User: The target is dTTP/UTP pyrophosphatase from Eubacteriales.

Target sequence: MALILASGSPRRRELMALIAPDYTVMTSDVDESKIAADTPAHLAQALATAKARAVAASHPEDIVCGFDTVVECDGEVFGKPHDEADALRMLRALSGCTHKVHTGVCICRGTRAAATVETTLVTFSSIEEEDLLAYVRTPEPYDKAGAYAIQGHAALWCVGIAGCYYNIMGLPVHRAAQLLRAFR

Starting nanobody, numbered sequentially along the chain: AVQLQASGGGFVQPGGSLRLSCAASGFTLNDDVTGWFRQAPGKEREFVSAIGWSDGSTYYADSVKGRFTISRDNSKNTVYLQMNSLRAEDTATYYCAAFAYDVSSGGEDFYWGQGTQVTVSS

Folding the sequences together gives this model.
């Protein structure tokens, strides 16, 4: 019996090491466009579940942990920006506002599964246009939901956080550890 | 120390091709995002392309989409930019950059390579 992290995210790999010293990384091809939900939080949970189950199908004796993070701004799901213009659009919407970060968590072994979603509120200051333009002309916003990394230079805009900080990075460490402990 | 070495620039005719390389030392390029940026004289640096930690995560500026392809060879710790159908407006100094964790500095930050010149003219 092995513990599998069903994510290639560098941030989730670092955070998973806090929960368990021995784990294996495996991913699978999940068609995320076929997964729908009624709320952004439920979407994150459904996507995390799909990722965990896809890996578990070929590893039925192992414990598989799946995660998915979405940023919600006024009810809209912000995924990874497609290009510079999309990154600007997202960051302009987040500027001066409180937004939600939802991370779905699913732990499964064979057909047994436990799933939840963790939500953190993040408040950004109003961001000067010059600073937005400079930011999207760095590598930081790309490959990240909402076009930002809270642990990177976007930290300069963070007024406050209500909830789990690590949830914003993509793995709510406390919640995941509790769910994993109950599952074992 | 983190170092990025960009190479492969040169002179080409419109419609030609070049392949840029960005070799890294001091960190692993697949740890987070690596990208290409360019700056023409008198202009602001602009985003060209990026490749993320997942195999399917590539990003392109509209002006290069369909003409440029970013790729990564993890065994060589190198990112490439294949530039096809080059145009005069692609003339610029091209920089590779990474947002990555650097063990020696203890955090994630931007790391910029020296530039390589691309000149497209007839």
């Amino acid at each position: 019996m092995a513990l599998i992290l069903a994510s290639g995210s560098p941030r989730r790999r670092e955070l998973m090491a806090l929960i368990a010293p021995d784990y294996t990384v495996m991913t699978s091809d999940v068609d995320e466009s076929k997964i729908a939900a009624d709320t952004p939080a439920h979407l994150a949970q459904a996507l995390a579940t799909a990722k965990a189950r896809a890996v578990a199908a070929s590893h039925p004796e192992d414990i598989v942990c799946g995660f998915d993070t979405v940023v919600e701004c006024d009810g809209e799901v912000f995924g990874k920006p497609h290009d510079e213009a999309d990154a600007l659009r997202m960051l302009r919407a987040l500027s001066g506002c409180t937004h939600k970060v939802h991370t779905g968590v699913c732990i499964c072994r064979g057909t047994r599964a436990a799933a939840t979603v963790e939500t953190t509120l993040v408040t950004f200051s109003s961001i000067e246009e010059e600073d937005l333009l400079a930011y999207v002309r760095t590598p930081e916003p790309y490959d990240k939901a909402g076009a930002y990394a809270i642990q990177g230079h976007a930290a300069l805009w963070c007024v406050g956080i209500a909830g789990c900080y690590y949830n914003i990075m993509g793995l709510p460490v406390h919640r995941a550890a509790q769910l994993l402990r109950a599952f074992r | 120390a983190v170092q990025l070495q960009a190479s492969g620039g040169g002179f080409v005719q419109p419609g030609g091709s070049l392949r840029l390389s960005c070799a890294a030392s001091g960190f692993t390029l697949n740890d987070d995002v690596t990208g290409w940026f360019r700056q023409a004289p008198g202009k602001e640096r602009e985003f060209v392309s990026a490749i993320g930690w997942s195999d399917g995560s590539t990003y392109y500026a509209d002006s290069v989409k369909g003409r440029f392809t970013i790729s990564r060879d993890n065994s060589k710790n190198t990112v490439y930019l294949q530039m096809n159908s080059l145009r005069a407006e692609d003339t610029a100094t091209y920089y590779c950059a990474a947002f990555a964790y650097d063990v020696s500095s203890g955090g994630e930050d931007f790391y910029w390579g020296q530039g390589t010149q691309v000149t497209v003219s007839s």

Every effect on binding here is a prediction drawn from computed structures, not a measurement.

What does V33→Y + D109→Y do to the binder?

Expert: Predicted affinity falls sharply. In the starting design, V33 in CDR1 rests against target P139 and Y142, and D109 in CDR3 hydrogen-bonds to target H153. The variant has no reliable placement, so crowding by the tyrosines is only a guess. The start remains the working design.

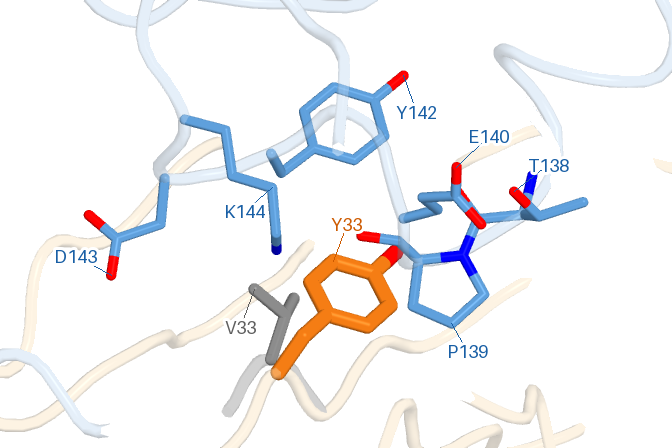
V33→Y overlaid on the earlier pose, with the old side chain gray, the new one orange and target residues, including P139 and Y142, blue. The close-ups each come from a single predicted structure, whose polar contacts are dashed; the text goes by what most predictions agree on, which may be fewer bonds.

User: What about F99→D + F110→Y?

Expert: Predicted binding is improved, and this becomes the working design. In CDR3, F99 lay against target P139, E140, K144, A149 and G152. D99 touches less of that patch but forms a salt bridge with K144, which may offset sitting near the acidic E140. Binder Y110 keeps the old ring's contacts with target T138, P139 and H153, though not E140. Elsewhere, binder Y101 reaches target E14 and binder D109 loses its hydrogen bond. Neither mutation can be credited alone.

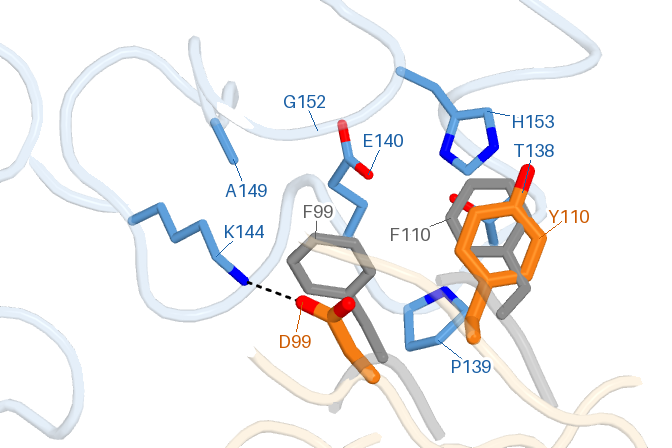
F99→D + F110→Y near target P139, E140, K144 and H153.

User: And Y59→K + A98→L?

Expert: Predicted affinity increases, so both mutations are carried forward. K59 in CDR2 still lies along target P81 and H82, but trades the tyrosine's hydrogen bond to target D143 for one to the backbone of Y142. A positive side chain may suit this acidic neighborhood. Binder position 98 only grazes target P139 before and after.

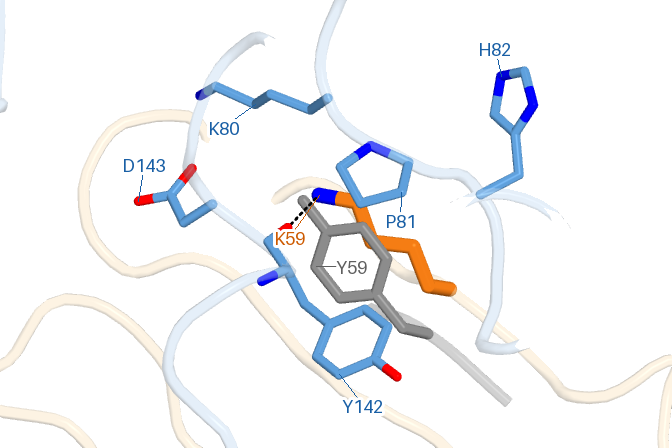
Y59→K beside target P81, H82, Y142 and D143.

User: How does D32→Y + D99→Y + E108→T fare?

Expert: It is much less likely to bind, by the model. In the working design, D32 forms a salt bridge with target R11, while binder D99 and E108 both pair with target K144. The variant cannot be placed with confidence, plausibly because the acids facing this basic patch are gone.

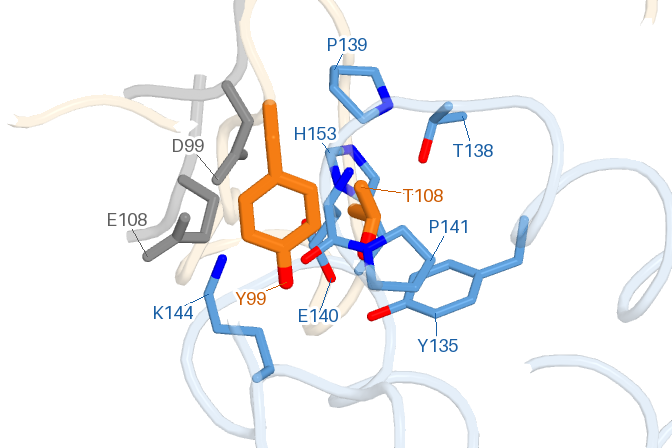
D99→Y + E108→T overlaid on the earlier pose, near target E140 and K144.

User: What happens with K59→Y + E108→Y?

Expert: Predicted binding is greatly reduced. Besides pairing with target K144, binder E108 hydrogen-bonds to target Q151 and fits against E140, A149 and G152. Tyrosine there merely touches Q151. Binder Y59 still meets target P81 and H82 but lacks the lysine's hydrogen bond. Either loss could contribute.

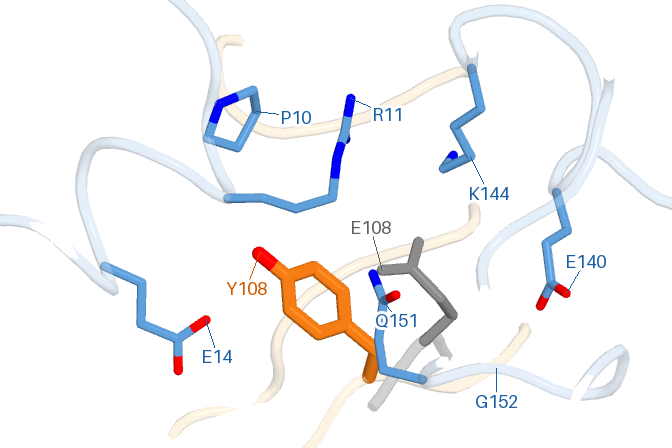
E108→Y near target E140, K144, Q151 and G152.

User: And G52→Y + S54→N?

Expert: Predicted affinity decreases steeply. In CDR2, G52 had no stable contact, whereas Y52 meets target Y142 and D143 and hydrogen-bonds to the Y142 backbone. Binder position 54 touches target G8 either way. Binder D55 loses its salt bridge to target K80, so replacing glycine may distort the loop, but the new contacts themselves do not explain the drop.

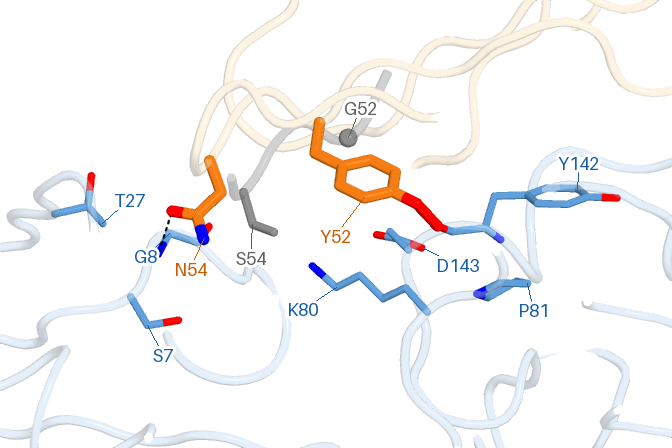
G52→Y + S54→N near target G8, K80, Y142 and D143.

User: What does Y101→F + E108→Y + Y110→F do?

Expert: By the model, this variant is far less likely to bind. Binder Y108 hydrogen-bonds to target R11 and the Q151 backbone, but cannot form the salt bridge with K144. Binder F101 loses touch with target P10 and R11. Binder F110 stays in place but lacks the hydrogen bonds that Y110 makes to target E140 and H153 in the working design. Ring contacts seem a poor substitute for these polar ones.

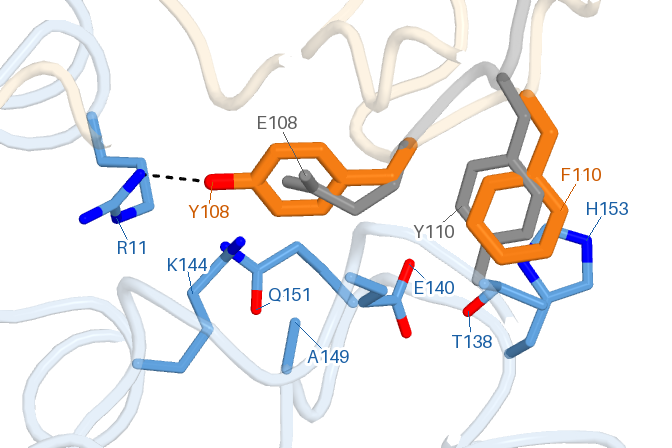
E108→Y + Y110→F among target R11, E140, K144 and H153.

User: What about K59→Y + L98→A + E108→Y?

Expert: Predicted affinity falls a long way. Binder Y59 hydrogen-bonds to the backbone of target D143, and binder A98 just brushes target P139. Binder Y108 touches target Q151 and G152 without the glutamate's salt bridge or hydrogen bond. The reversions at 59 and 98 undo a smaller gain than is lost here, suggesting that E108→Y carries its own cost.

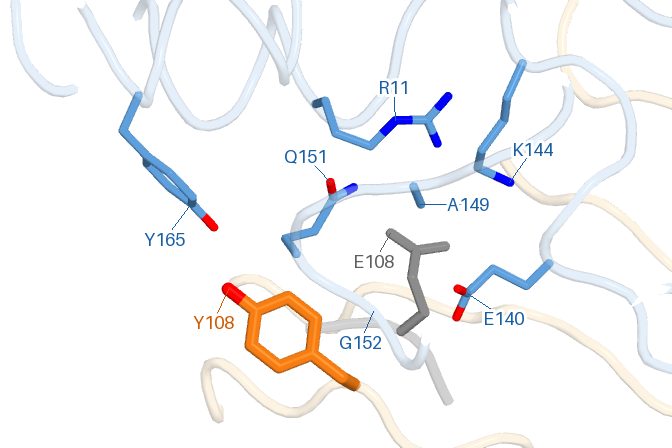
E108→Y beside target K144, Q151 and G152.

User: How does a trial of G106→N + E108→W turn out?

Expert: Predicted binding is strongly reduced. Binder W108 lies against target P10, R11 and Q151, giving up the charge pair with K144. Binder Y101 meanwhile loses target P10, R11 and M169, perhaps displaced by the bulky indole. Binder position 106 goes from grazing target Q151 to making no lasting contact.

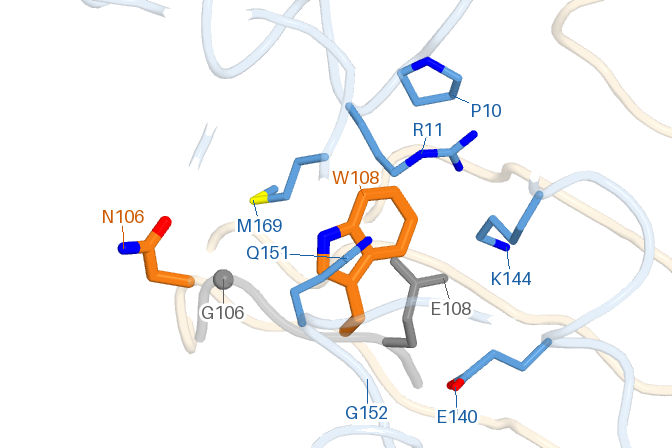
G106→N + E108→W near target P10, R11, K144 and Q151.

User: And Y101→F + G107→L + E108→Y?

Expert: Predicted affinity decreases. Binder Y108 meets target R11 and makes a backbone hydrogen bond with Q151, but the K144 salt bridge is absent. Binder F101 only skims target E14, and binder Y110 loses its hydrogen bonds. Binder L107, like the glycine, hardly reaches target Q151. The contacts do not clearly show why this loss is milder than in the other E108→Y trials.

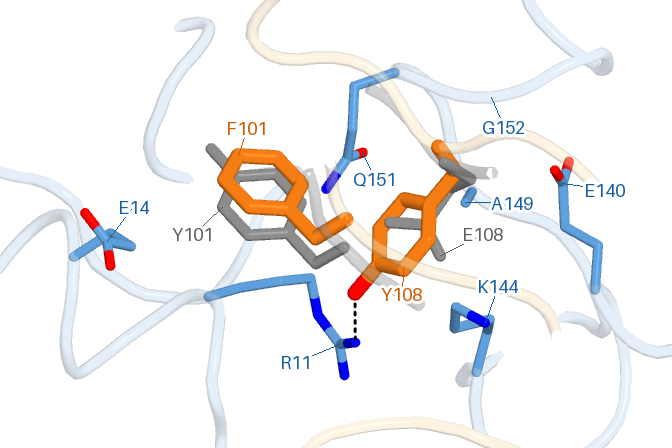
Y101→F + E108→Y near target R11, E14, K144 and Q151.

User: What comes of S54→G + E108→R + Y110→F?

Expert: The model makes binding much less likely and finds no dependable pose. Arginine would put a positive charge where binder E108 pairs with target K144, so repulsion is plausible. The binder also loses the Y110 hydroxyl and the serine side chain near target G8, which leaves the cause uncertain.

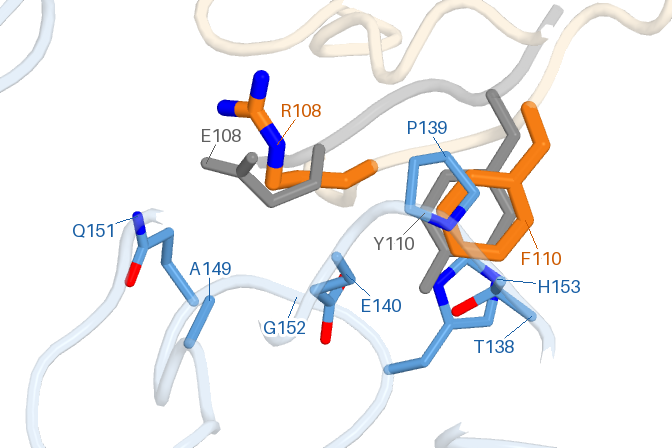
E108→R + Y110→F near target E140, Q151 and H153.

User: What about V33→W + W53→D + E108→H?

Expert: Predicted affinity falls heavily, and the variant's placement is uncertain. In the working design, V33 touches target D143, while binder W53 has no persistent contact. Tryptophan may be too large for position 33, and a mostly neutral histidine is unlikely to replace the salt bridge to target K144.

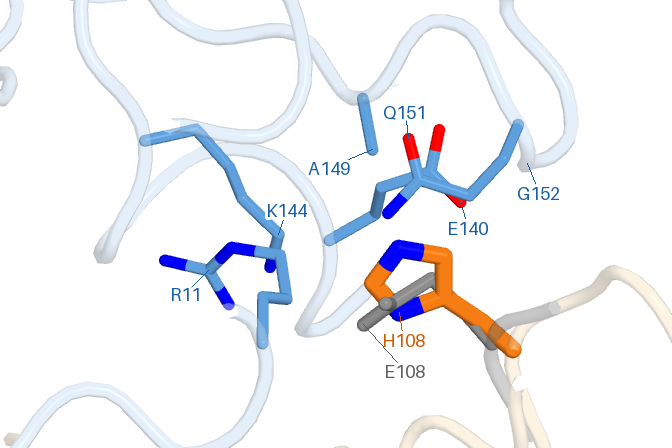
E108→H beside target E140, K144 and Q151.

User: And D32→Y + L98→Y + D99→R?

Expert: Predicted binding is severely reduced, with no trustworthy complex to inspect. The mutations remove the acids paired with target R11 and, at position 99, K144, where arginine would add a like charge. They also put a ring at binder position 98, which had scarcely touched target P139.

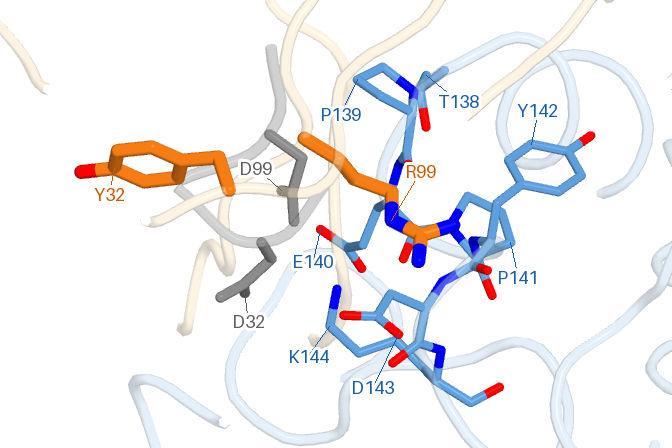
D32→Y + D99→R overlaid on the earlier pose, near target E140, D143 and K144.

User: How does V33→H + A97→F + Y110→L do?

Expert: This one is far less likely to bind, by the model, and settles into no clear pose. The binder's small V33 and A97 sit against target D143 and P139 respectively, where rings may not fit. Leucine also cannot supply the side-chain hydrogen bonding of binder Y110 near target E140 and H153.

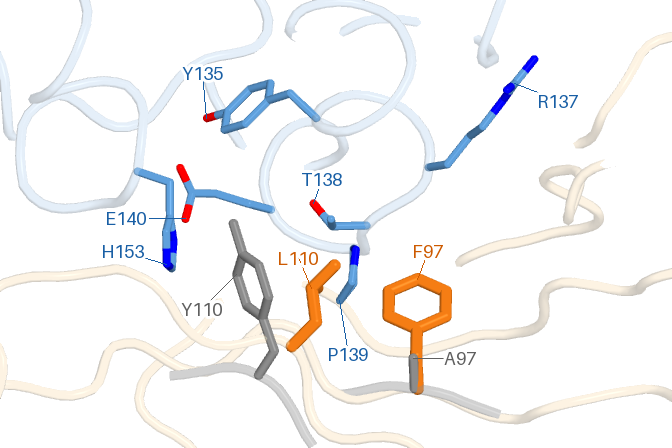
A97→F + Y110→L overlaid on the earlier pose, near target T138, P139 and H153.

User: What happens with L29→D + D31→I + D32→E?

Expert: Predicted affinity rises sharply, making this the working design. In CDR1, D32 paired only with target R11. The longer E32 bridges to both R11 and K144 and rests on target P10, despite approaching the acidic D143. Binder position 29, previously without a stable contact, now hydrogen-bonds through its backbone to target R13. Binder N30 gains contact with P10, which position 31 still only brushes. The glutamate's reach is an appealing explanation, but this trial does not isolate it.

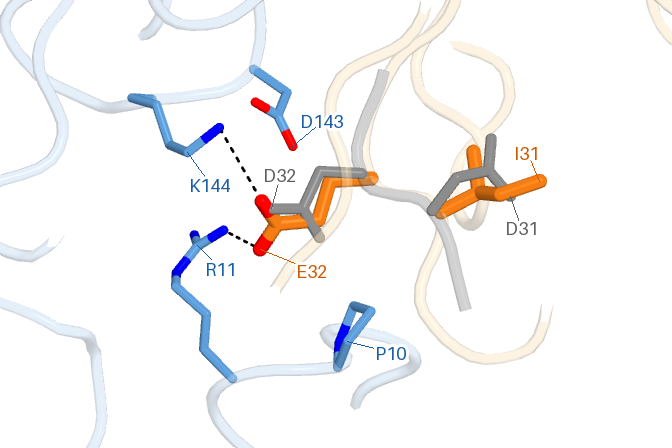
D31→I + D32→E near target P10, R11, D143 and K144.

User: And N30→L + D99→T?

Expert: Predicted binding is essentially unchanged, and the working design keeps N30 and D99. Binder L30 stays on target P10 and exchanges a hydrogen bond to R13 for contact with E14. Binder T99 loses the salt bridge to target K144, but also the like-charge proximity to E140 and D143. These effects may cancel, especially with binder E32 and E108 still available to K144.

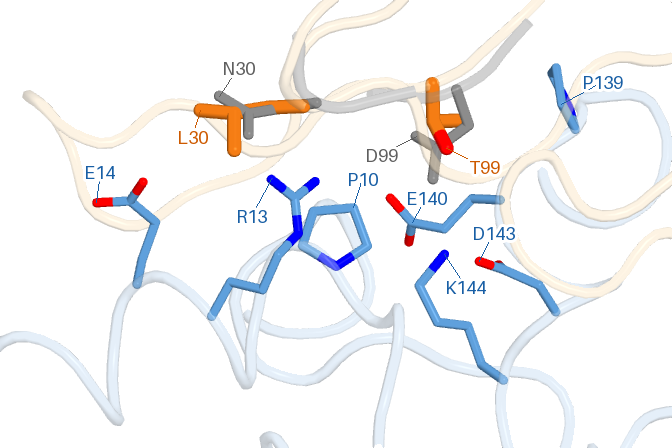
N30→L + D99→T near target P10, R13, E140 and K144.

User: What does E32→K + A97→M do?

Expert: Predicted affinity decreases greatly, and no convincing pose emerges. Lysine reverses the charge facing target R11 and K144, while methionine adds bulk where alanine meets target P139. Repulsion, crowding or both could be responsible.

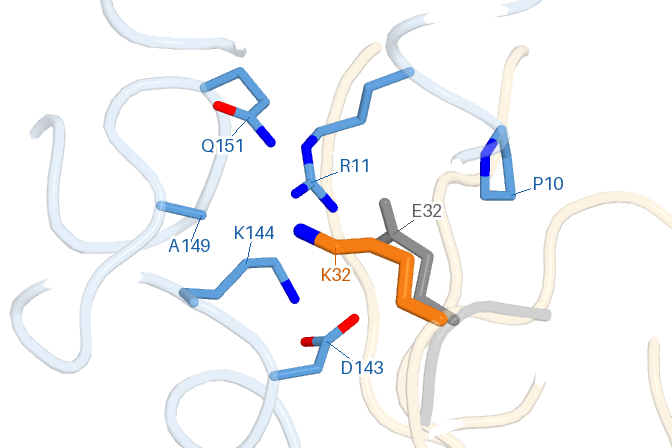
E32→K overlaid on the earlier pose, near target P10, R11 and K144.

User: And K59→D + Y110→R?

Expert: Binding becomes much less likely, by the model, which cannot position the variant reliably. In the working design, K59 lies along target P81 and H82, an area where aspartate might be repelled by nearby acids. Binder Y110 rests on target P139 and hydrogen-bonds to T138, E140 and H153, a fit that arginine may not reproduce.

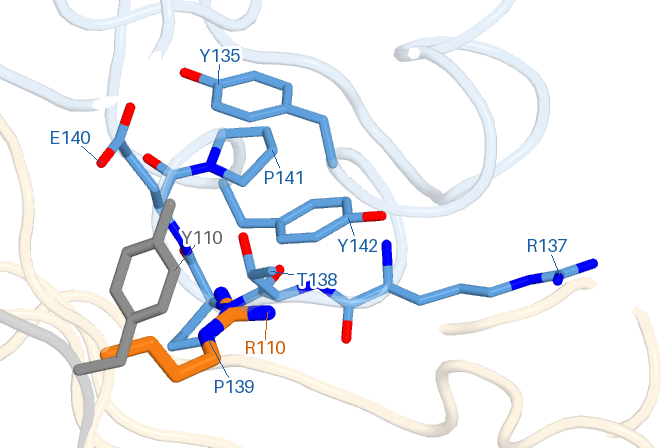
Y110→R overlaid on the earlier pose, near target T138, P139 and E140.

User: Which design ranks best overall, and what does this target want from a binder?

Expert: The best carries L29→D + D31→I + D32→E + Y59→K + A98→L + F99→D + F110→Y, and its predicted binding is greatly improved over the start.

Final sequence: AVQLQASGGGFVQPGGSLRLSCAASGFTDNIEVTGWFRQAPGKEREFVSAIGWSDGSTKYADSVKGRFTISRDNSKNTVYLQMNSLRAEDTATYYCALDAYDVSSGGEDYYWGQGTQVTVSS

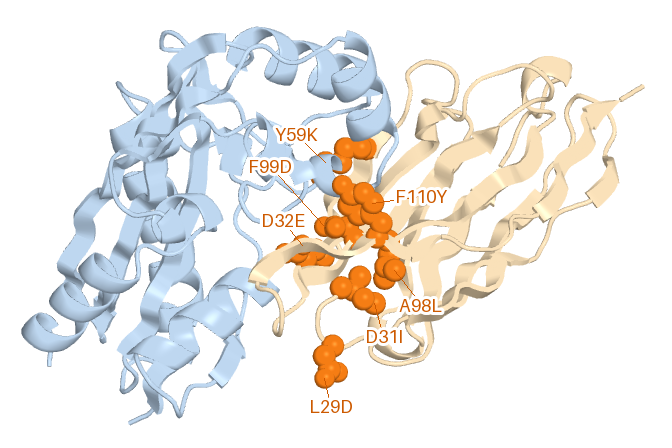
The whole final complex, with the target pale blue, the binder pale orange and side chains that differ from the start as orange spheres.

The predictions favor acidic side chains facing target R11 and K144, particularly glutamates at binder positions 32 and 108. Every variant lacking either acid ranks lower, although each carries other mutations too. Position 99 appears more tolerant, accepting aspartate or, alongside N30→L, threonine.

They also favor tyrosine at 110, combining ring contact and hydrogen bonds around target T138, E140 and H153, and tyrosine at 101 against target P10, R11, E14 and M169. The best design has lysine at 59 beside target P81 and H82. Its framework aromatics F37, F47 and W112 cover target R137 to P139 and Y142, though no trial tests them.

The predictions argue against positive charges facing the target's basic patch, rings in place of binder E108, and bulky replacements for binder V33, G52 and A97. Because the mutations come in combinations, each of these preferences remains an inference.